Target, a bacterial bifunctional (p)ppGpp synthetase/guanosine-3',5'-bis(diphosphate) 3'-pyrophosphohydrolase, possibly one domain of it: MITDRIEEGFRYAAQVHAHQLREGAGTPYIAHPMAVCALVLEAGGDEDQAIAALLHDTAEDHGGRKRLEDIRQRFGERVAAIVEGCTDSLDRPKPPWRVRKERYLGHLAQAADDVLLVAMADKLHNARSVLIDYQQHGEAIWSRFAGGRDYAAWYLVELARLFGQKRPSVLADELTRVVREIVELVGSTGASGGL
Starting binder, a nanobody (VHH) of 123 residues: QVQLVETGGGLVQAGGSLRLSCVASGGTISTYAMGWFRQAPGKERDFVAGIVWDFDLTYYQDSVKGRFTISRDNAKNTVYLQMNSLKPEDTAVYYCKAARFLFPYVEDVDAVWGRGTLVTVSS

Computed backbone of the complex, before any changes:
Amino acid sequence: MITDRIEEGFRYAAQVHAHQLREGAGTPYIAHPMAVCALVLEAGGDEDQAIAALLHDTAEDHGGRKRLEDIRQRFGERVAAIVEGCTDSLDRPKPPWRVRKERYLGHLAQAADDVLLVAMADKLHNARSVLIDYQQHGEAIWSRFAGGRDYAAWYLVELARLFGQKRPSVLADELTRVVREIVELVGSTGASGGL
Amino acid sequence: QVQLVETGGGLVQAGGSLRLSCVASGGTISTYAMGWFRQAPGKERDFVAGIVWDFDLTYYQDSVKGRFTISRDNAKNTVYLQMNSLKPEDTAVYYCKAARFLFPYVEDVDAVWGRGTLVTVSS
Repeated sequence: MITDRIEEGFRYAAQVHAHQLREGAGTPYIAHPMAVCALVLEAGGDEDQAIAALLHDTAEDHGGRKRLEDIRQRFGERVAAIVEGCTDSLDRPKPPWRVRKERYLGHLAQAADDVLLVAMADKLHNARSVLIDYQQHGEAIWSRFAGGRDYAAWYLVELARLFGQKRPSVLADELTRVVREIVELVGSTGASGGL
Repeated sequence: QVQLVETGGGLVQAGGSLRLSCVASGGTISTYAMGWFRQAPGKERDFVAGIVWDFDLTYYQDSVKGRFTISRDNAKNTVYLQMNSLKPEDTAVYYCKAARFLFPYVEDVDAVWGRGTLVTVSS
């Protein structure tokens, strides 16, 4: 059941991300947490998970541990715990990209089920965004990934396989499908099939 | 449980080529990654090349890129490592691994190793 709490979640996310743009595309950042929230709800997530989806980047992007405490006070312990479980790193300076992603994969392998649903929705939206951006900008999109095209493909494949093993679902199947399409894009520059 | 058998090791002169084979049997590998690791005397076992079976994604250690090629044959459940332009520093025992995840950041109690095959590259 959805209550007035989700309305507060929308307001909070909109305020925190008010001036933030998505890297590369330059669109309002709020579009991302809104899409993740919709995916969580469509997958049968509860109100806490939907609110956590709206807020999942607020601590990482804006205020760290102080932000997490504010979320706990306003939305409760479970929402704050899910947001924390979806957070890659609060360290400053941030570790190298590869270290952060490998560490996050290990974290997700041990994460609770309610965290996995939100994290998976987040990565599905990111993977879909890669396909859309590629259609608009082609190979130029890979410059946004510190490890380049091949390392980005590796990370997405590891995520899809991890989610498929830990939380089999229609959402996990969709992530796998999207990631397989991304791998085909990466492989097509190698031109191996039939030439 | 999956079992792995490596073949193709041997003695070769620098600049030469070898092809290693790893046959997987006794189970389904469609959700697995398979790869090659090597261990030189006195060194730790080091990653060489891997393939994620279901996605057909290949990846390599930097020191072997352009010289080594990993490939697979779905019908035979076999992974190959074509090693070209071999150097004396490539001398090692080469091990095939099958696991859900090749790297230790995800624990996989079902990981399987082959017995290894020796590759010696002489100058």

Enzymes of this family make and break down (p)ppGpp, the alarmone of the bacterial stringent response. Both the structures and the effects of substitutions described here are computed from models and interface scoring; none is an experimental measurement. Residues are numbered sequentially along each chain.

The site on the target is mostly helical. It offers a nonpolar strip (L105, A109, A153, W154, V157, L162, V183) set among charged residues: E102, D150 and E158 are acidic, while R103, R161 and R180 are basic. A loop at S188, T189 and G190 lies at one edge. In the starting model, the binder's CDR2 covers much of the strip with V52, F55, L57 and Y59, and its D54 forms a salt bridge with target R180. From CDR3, F101 packs against target E158, R161 and L162, while Y105 packs on L105 and hydrogen-bonds to E158. The backbones of T31 (CDR1) and R100 (CDR3) each hydrogen-bond to target R161.

Each trial modifies the incumbent, the best design so far.

## Trial 1: A33V

The substitution is A33V in CDR1. In the starting design, A33 makes only a slight contact with target R161. Valine is somewhat larger and equally nonpolar.

A33V is predicted to diminish binding, so the incumbent keeps A33. V33 touches target E158 and R161 only lightly, and L57 of the binder loses its packing on target A153. One plausible reason is that extra nonpolar bulk gains little beside two charged side chains.

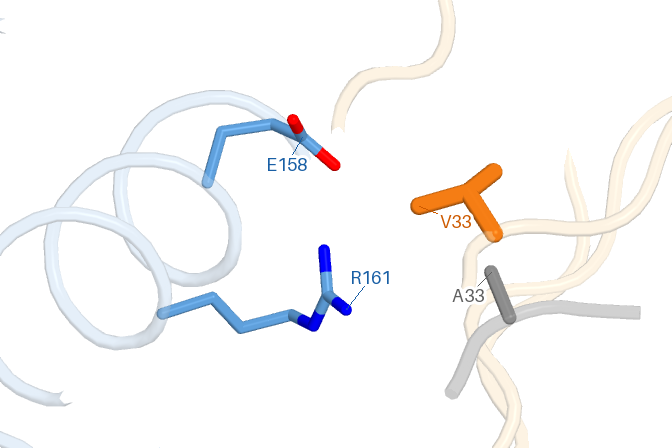
Close-up of A33V, with the old side chain in gray, the new one in orange and target residues E158 and R161 in blue. Each close-up shows one of several predicted models, with close polar atoms joined by dashes; the discussion ignores those that don't recur across predictions.

## Trial 2: L57F with V106I

Two substitutions come together. In CDR2, L57 packs on target A153, W154 and V157. In CDR3, V106 lies lightly against target L105 and A109. L57F brings an aromatic ring, and V106I a slightly larger aliphatic chain.

Predicted affinity increases, and F57 and I106 both enter the incumbent. F57 keeps the old contacts and adds target V183; I106 packs on E102 and R103, with a backbone hydrogen bond to E102. The larger nonpolar surface of F57 probably suits the strip, but the pose also shifts, and the trial cannot divide the gain between the two.

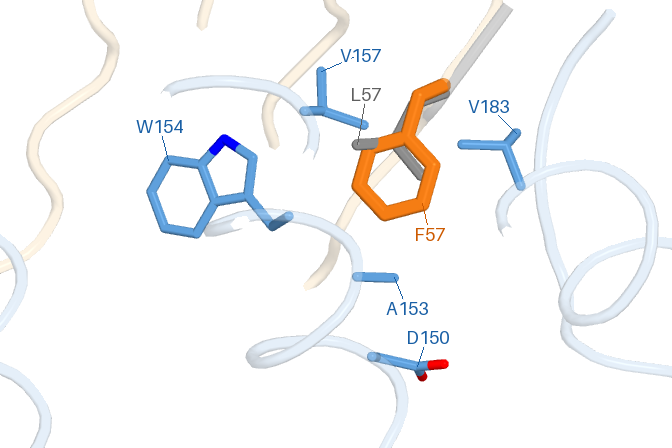
Close-up of L57F beside target residues D150, A153, W154, V157 and V183.

## Trial 3: Y59V with F103V

Both substitutions replace an aromatic residue with valine. Y59 in CDR2 packs on target D150 and Y151, and F103 in CDR3 packs on target E102 and L105.

The pair is predicted to be deleterious and is not kept. V59 now packs on target W154, while V103 reaches E102, L105, W154 and E158. The binder's T31 loses its backbone hydrogen bond to target R161 as the pose shifts. Losing two aromatic rings may matter, although several new contacts appear and the share of each substitution is unknown.

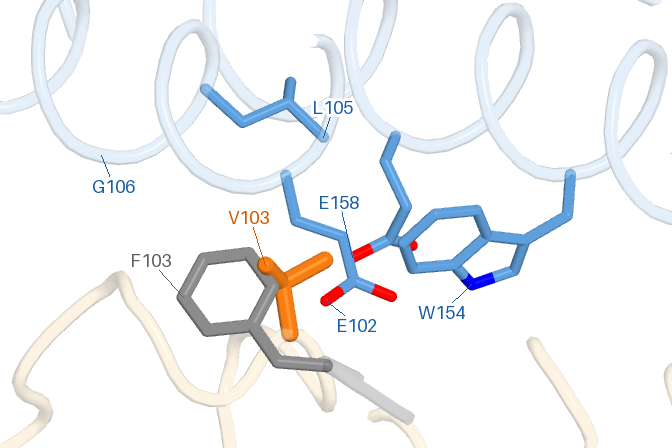
Close-up of F103V beside target residues E102, L105, G106, W154 and E158.

## Trial 4: D54N with F57L

Both substitutions are in CDR2. D54 forms a salt bridge with target R161 and a backbone hydrogen bond to R180; D54N removes its charge. F57 packs on target A153, W154, V157 and V183; F57L restores the starting leucine.

Predicted affinity decreases sharply, and the incumbent stands. The model does not place this variant reliably, so its new contacts cannot be read. Loss of negative charge beside two arginines is a likely contributor, but the effect of F57L is not separated from it.

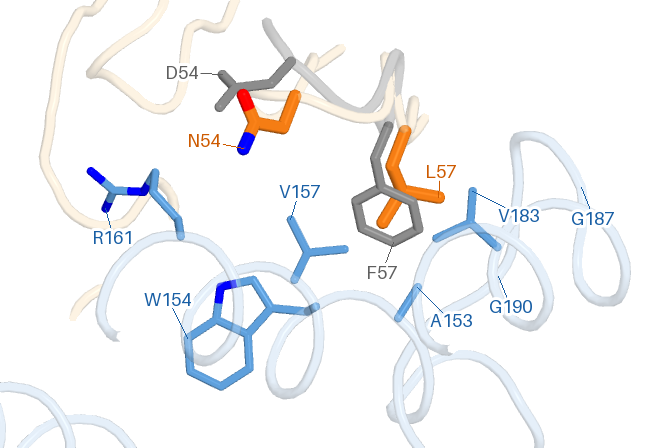
Close-up of F57L and D54N beside target residues A153, W154, V157, R161, V183, G187 and G190.

## Trial 5: F101H with L102R

These neighbors are in CDR3. F101 packs on target L105, A109, E158 and L162, whereas L102 has only light contact with W154 and E158. Both substitutions introduce more polar side chains.

The combination is predicted to be strongly deleterious, so F101 and L102 remain. H101 retains only faint contact with target R161 and Q165, and R102 only grazes E158. The likely cost is the nonpolar packing of F101, though the pair does not isolate it.

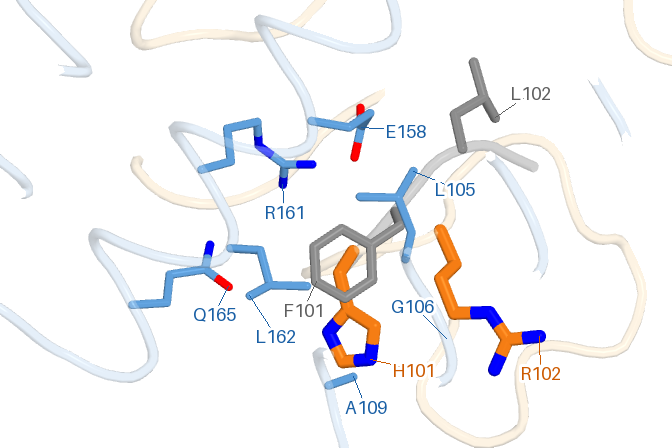
Close-up of F101H and L102R beside target residues L105, G106, A109, E158, R161, L162 and Q165.

## Trial 6: V52I with I106V

These two substitutions exchange one branched aliphatic side chain for another. V52 in CDR2 packs on target V157 and R161. I106 in CDR3 packs on E102 and R103 and makes a backbone hydrogen bond to E102.

The pair is predicted to be neutral, and the incumbent is unchanged. I52 keeps its predecessor's contacts and adds E158; V106 keeps the backbone hydrogen bond and adds packing on V99. Similar size and polarity probably explain the small effect.

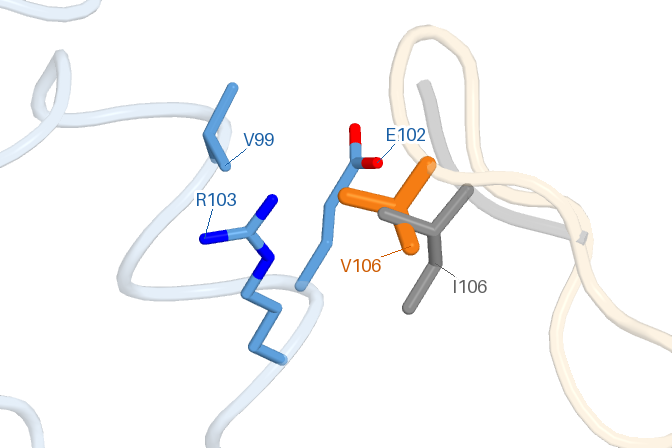
Close-up of I106V beside target residues V99, E102 and R103.

## Trial 7: Y32F

Y32F removes one hydroxyl from CDR1. Y32 has only marginal contact with target R161.

Binding is predicted to stay essentially level, so Y32 is retained. F32 has the same marginal contact. The missing hydroxyl made no hydrogen bond to the target in the model, which fits the lack of effect.

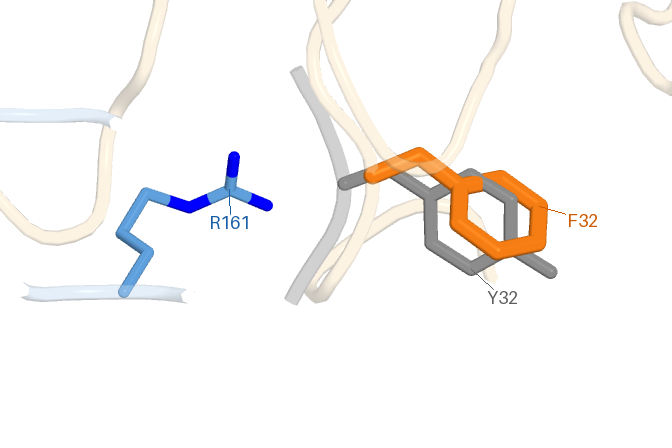
Close-up of Y32F beside target residue R161.

## Trial 8: F55Y with Y59W

Two CDR2 aromatics change. F55 packs on target V157, A160, R161, T176, V179 and R180, and F55Y adds a hydroxyl to that ring. Y59 packs on D150 and Y151, and Y59W enlarges the aromatic system.

The pair is predicted to diminish binding greatly and is dropped. Y55 loses its packing on target A160 and T176, while W59 packs on W154 instead of D150 and Y151. A polar hydroxyl may fit poorly in F55's largely nonpolar surroundings, but Y59W could share the blame.

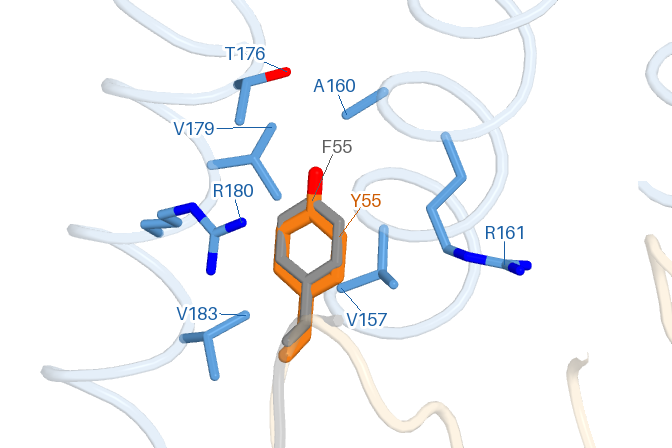
Close-up of F55Y beside target residues V157, A160, R161, T176, V179, R180 and V183.

## Trial 9: Y59P with L102E

Y59P puts a proline in CDR2, and L102E puts an acid in CDR3. Y59 packs on target D150 and Y151; L102 lightly contacts W154 and E158.

Predicted affinity falls by a large margin, and neither substitution is kept. No reliable placement emerges for the variant, so its contacts are unknown. Proline removes an aromatic side chain and restricts the backbone, while E102 of the binder brings negative charge near target E158; either could contribute.

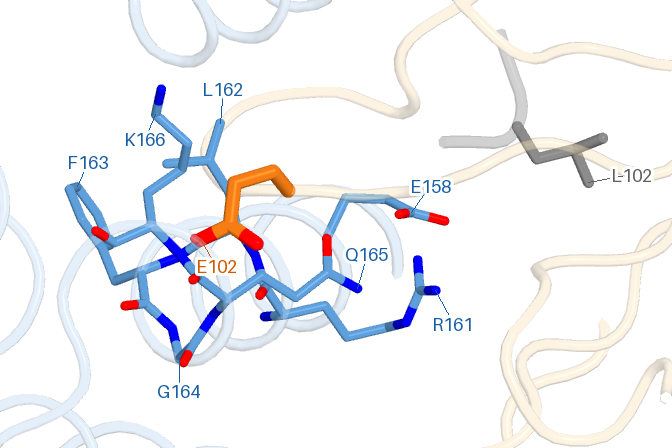
Close-up of L102E, laid onto the earlier design's pose, beside target residues E158, R161, L162, F163, G164, Q165 and K166.

## Trial 10: I106T

I106T replaces an aliphatic side chain in CDR3 with a smaller, polar one. I106 packs on target E102 and R103, and its backbone hydrogen-bonds to E102.

This substitution is predicted to be neutral, and I106 stays. T106 keeps the backbone hydrogen bond, adds a side-chain hydrogen bond to target E102 and packs on V99. The new polar contact may offset the lost packing.

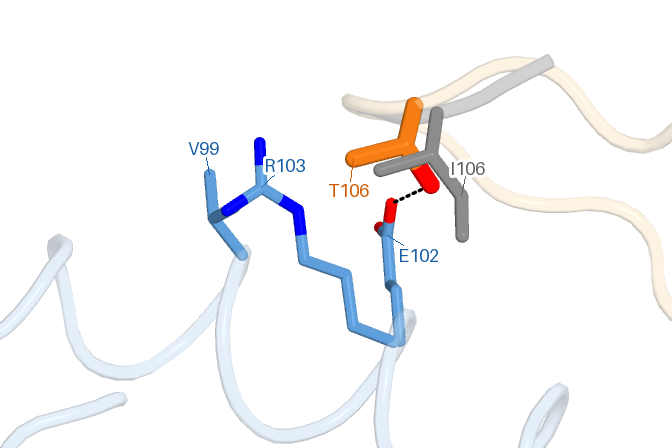
Close-up of I106T beside target residues V99, E102 and R103.

## Trial 11: A33E with Y105N

A33E places an acid in CDR1, where A33 lightly touches target E158 and R161. Y105N shortens a CDR3 side chain: Y105 packs on target R98, E102 and Y151 and has a backbone hydrogen bond to E102.

The pair is predicted to boost binding, and E33 and N105 join the incumbent. E33 forms a salt bridge with target R161, despite its like charge close to E158. N105 has no steady target contact. The salt bridge is the likeliest source of the gain, but the pose shifts and the substitutions are not tested apart.

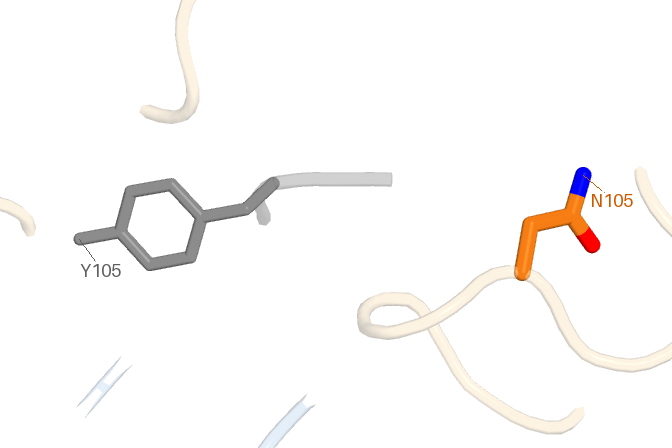
Close-up of Y105N, with the old binder laid onto the new pose and no target residue close enough to be drawn.

## Trial 12: E33Y with R100Q

E33Y replaces the acid in CDR1 that pairs with target R161. R100Q changes a CDR3 residue whose backbone hydrogen-bonds to the same arginine.

Together they are predicted to be highly deleterious, and the incumbent keeps E33 and R100. Y33 only brushes target R161, and Q100 lies loosely near E158, L162 and Q165. The binder's D54 gains a salt bridge with R161, but F101 loses its packing on E158 and R161. Loss of E33's charge probably hurts, with an unknown share due to R100Q.

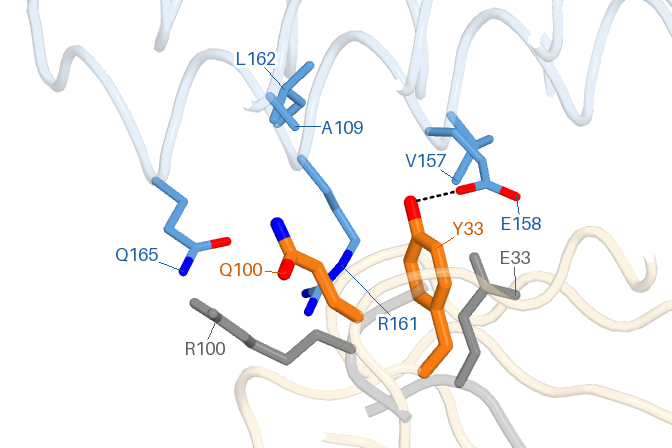
Close-up of R100Q and E33Y beside target residues A109, V157, E158, R161, L162 and Q165.

## Trial 13: Y32F with D56S

Y32F returns, now with D56S in CDR2. Y32 grazes target R161, and D56 has no steady contact with the target.

The pair is predicted to be neutral and is not carried forward. F32 still grazes R161, and S56 remains without steady contact. With so little interface involved at either position, a small effect is unsurprising.

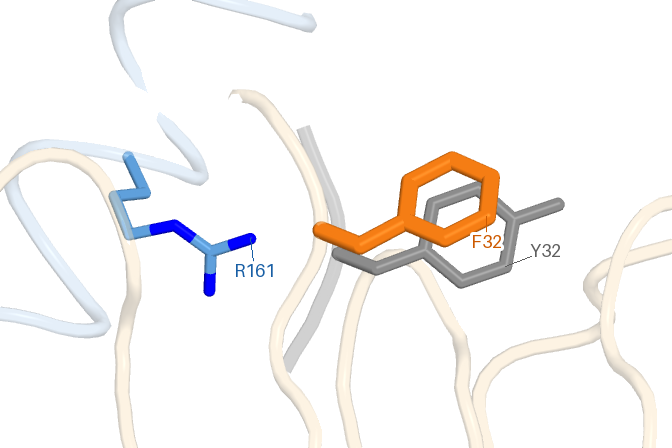
Close-up of Y32F beside target residue R161.

## Trial 14: F103N

F103N exchanges a CDR3 aromatic for a smaller, polar amide. F103 packs on target E102 and W154.

F103N is predicted to be beneficial, and N103 enters the incumbent. Its side chain hydrogen-bonds to the backbone of target E102 and still packs on that residue, while contact with W154 is lost. As the only substitution here, it takes the credit; the new hydrogen bond plausibly outweighs the lost aromatic packing.

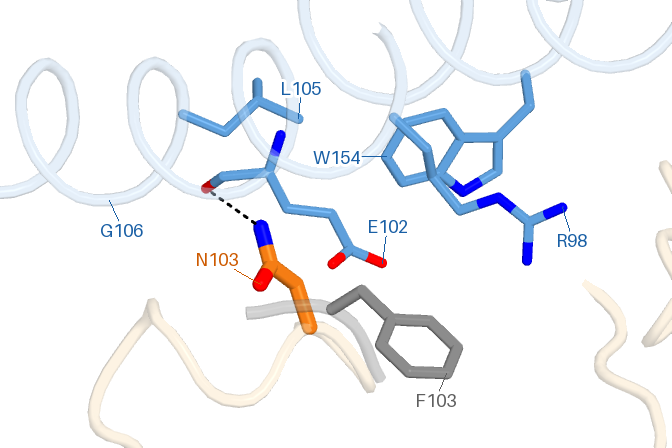
Close-up of F103N beside target residues R98, E102, L105, G106 and W154.

## Trial 15: Y59W with N103Y

Y59W enlarges the CDR2 aromatic that packs on target W154. N103Y replaces the asparagine that hydrogen-bonds to the backbone of target E102 with another aromatic.

Predicted affinity decreases, so Y59 and N103 remain. W59 packs on target Y151 and W154, and Y103 on E102, L105 and W154. However, N103's hydrogen bond is gone, as is the one from the binder's D62 to target Y151. Extra aromatic packing apparently does not compensate, although the pose shifts and the two effects remain mixed.

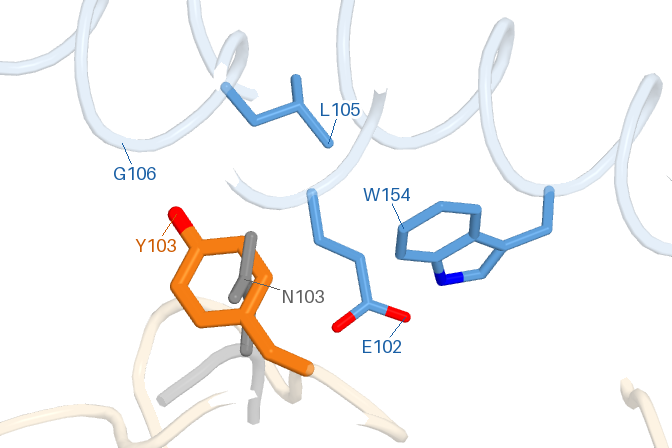
Close-up of N103Y beside target residues E102, L105, G106 and W154.

## Trial 16: T31S with V52A

T31S trims a CDR1 residue whose backbone hydrogen-bonds to target R161. V52A trims a CDR2 side chain that packs on V157 and R161.

The pair is predicted to be deleterious, and the incumbent keeps T31 and V52. S31 has no steady target contact, and A52 only skims V157, E158 and R161. Less nonpolar surface at position 52 and the lost hydrogen bond at 31 are both plausible causes.

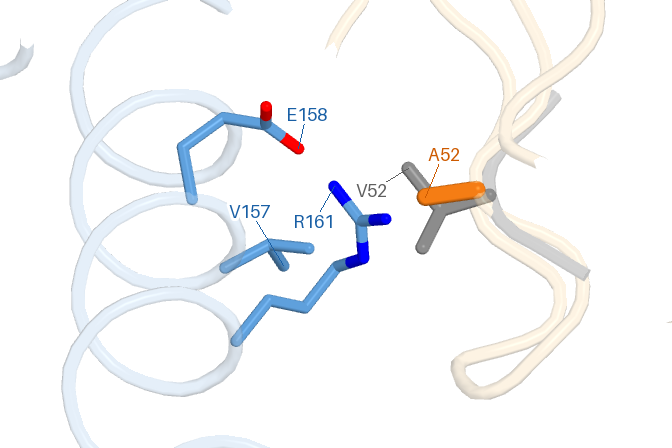
Close-up of V52A beside target residues V157, E158 and R161.

## The resulting design

The best design is the incumbent from trial 14, with A33E, L57F, F103N, Y105N and V106I. Its predicted gain over the starting design is large, and its modelled interface is confident.

Sequence of the best design: QVQLVETGGGLVQAGGSLRLSCVASGGTISTYEMGWFRQAPGKERDFVAGIVWDFDFTYYQDSVKGRFTISRDNAKNTVYLQMNSLKPEDTAVYYCKAARFLNPNIEDVDAVWGRGTLVTVSS

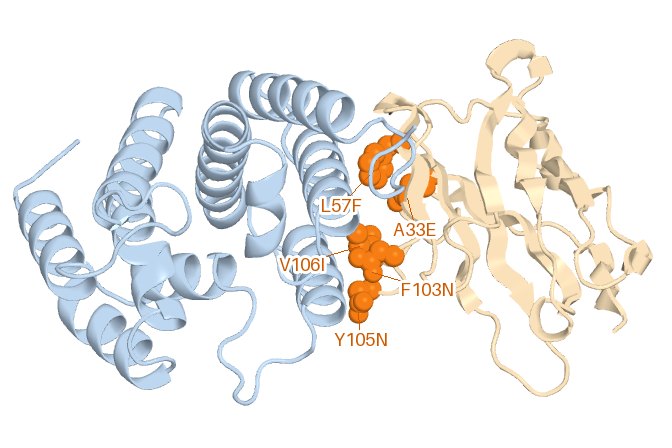
The whole complex, with the target in pale blue, the binder in pale orange and the side chains that differ from the start as orange spheres.

## What this target wants from a binder

The predictions favor a nonpolar CDR2 surface against the target's W154, V157 and V183 region. Phenylalanine at 55 and 57 and tyrosine at 59 serve in the best design, and position 52 wants a branched aliphatic: isoleucine appears tolerated, while alanine is in a losing pair. Every change tried at 59 loses, but always alongside another substitution. F101 should probably stay large and nonpolar, since its swap to histidine, paired with L102R, is costly.

Acids suit the neighborhood of target R161 and R180. D54 and E33 supply them, and valine or tyrosine at 33 does worse, though only A33V is tested alone. At 103, a side chain that can hydrogen-bond to the backbone of target E102 is the clearest single improvement; asparagine does this, and the aromatics tried there fare less well. Positions 32 and 106 tolerate modest changes.

T58, D62 and K65 also make polar contacts in the final model, with S188 and T189, Y151, and D150 respectively, but none was varied. The predictions advise against removing charge at 54, trimming 52, or placing polar groups where F55 and F101 pack, with the caution that most of this evidence comes from paired substitutions.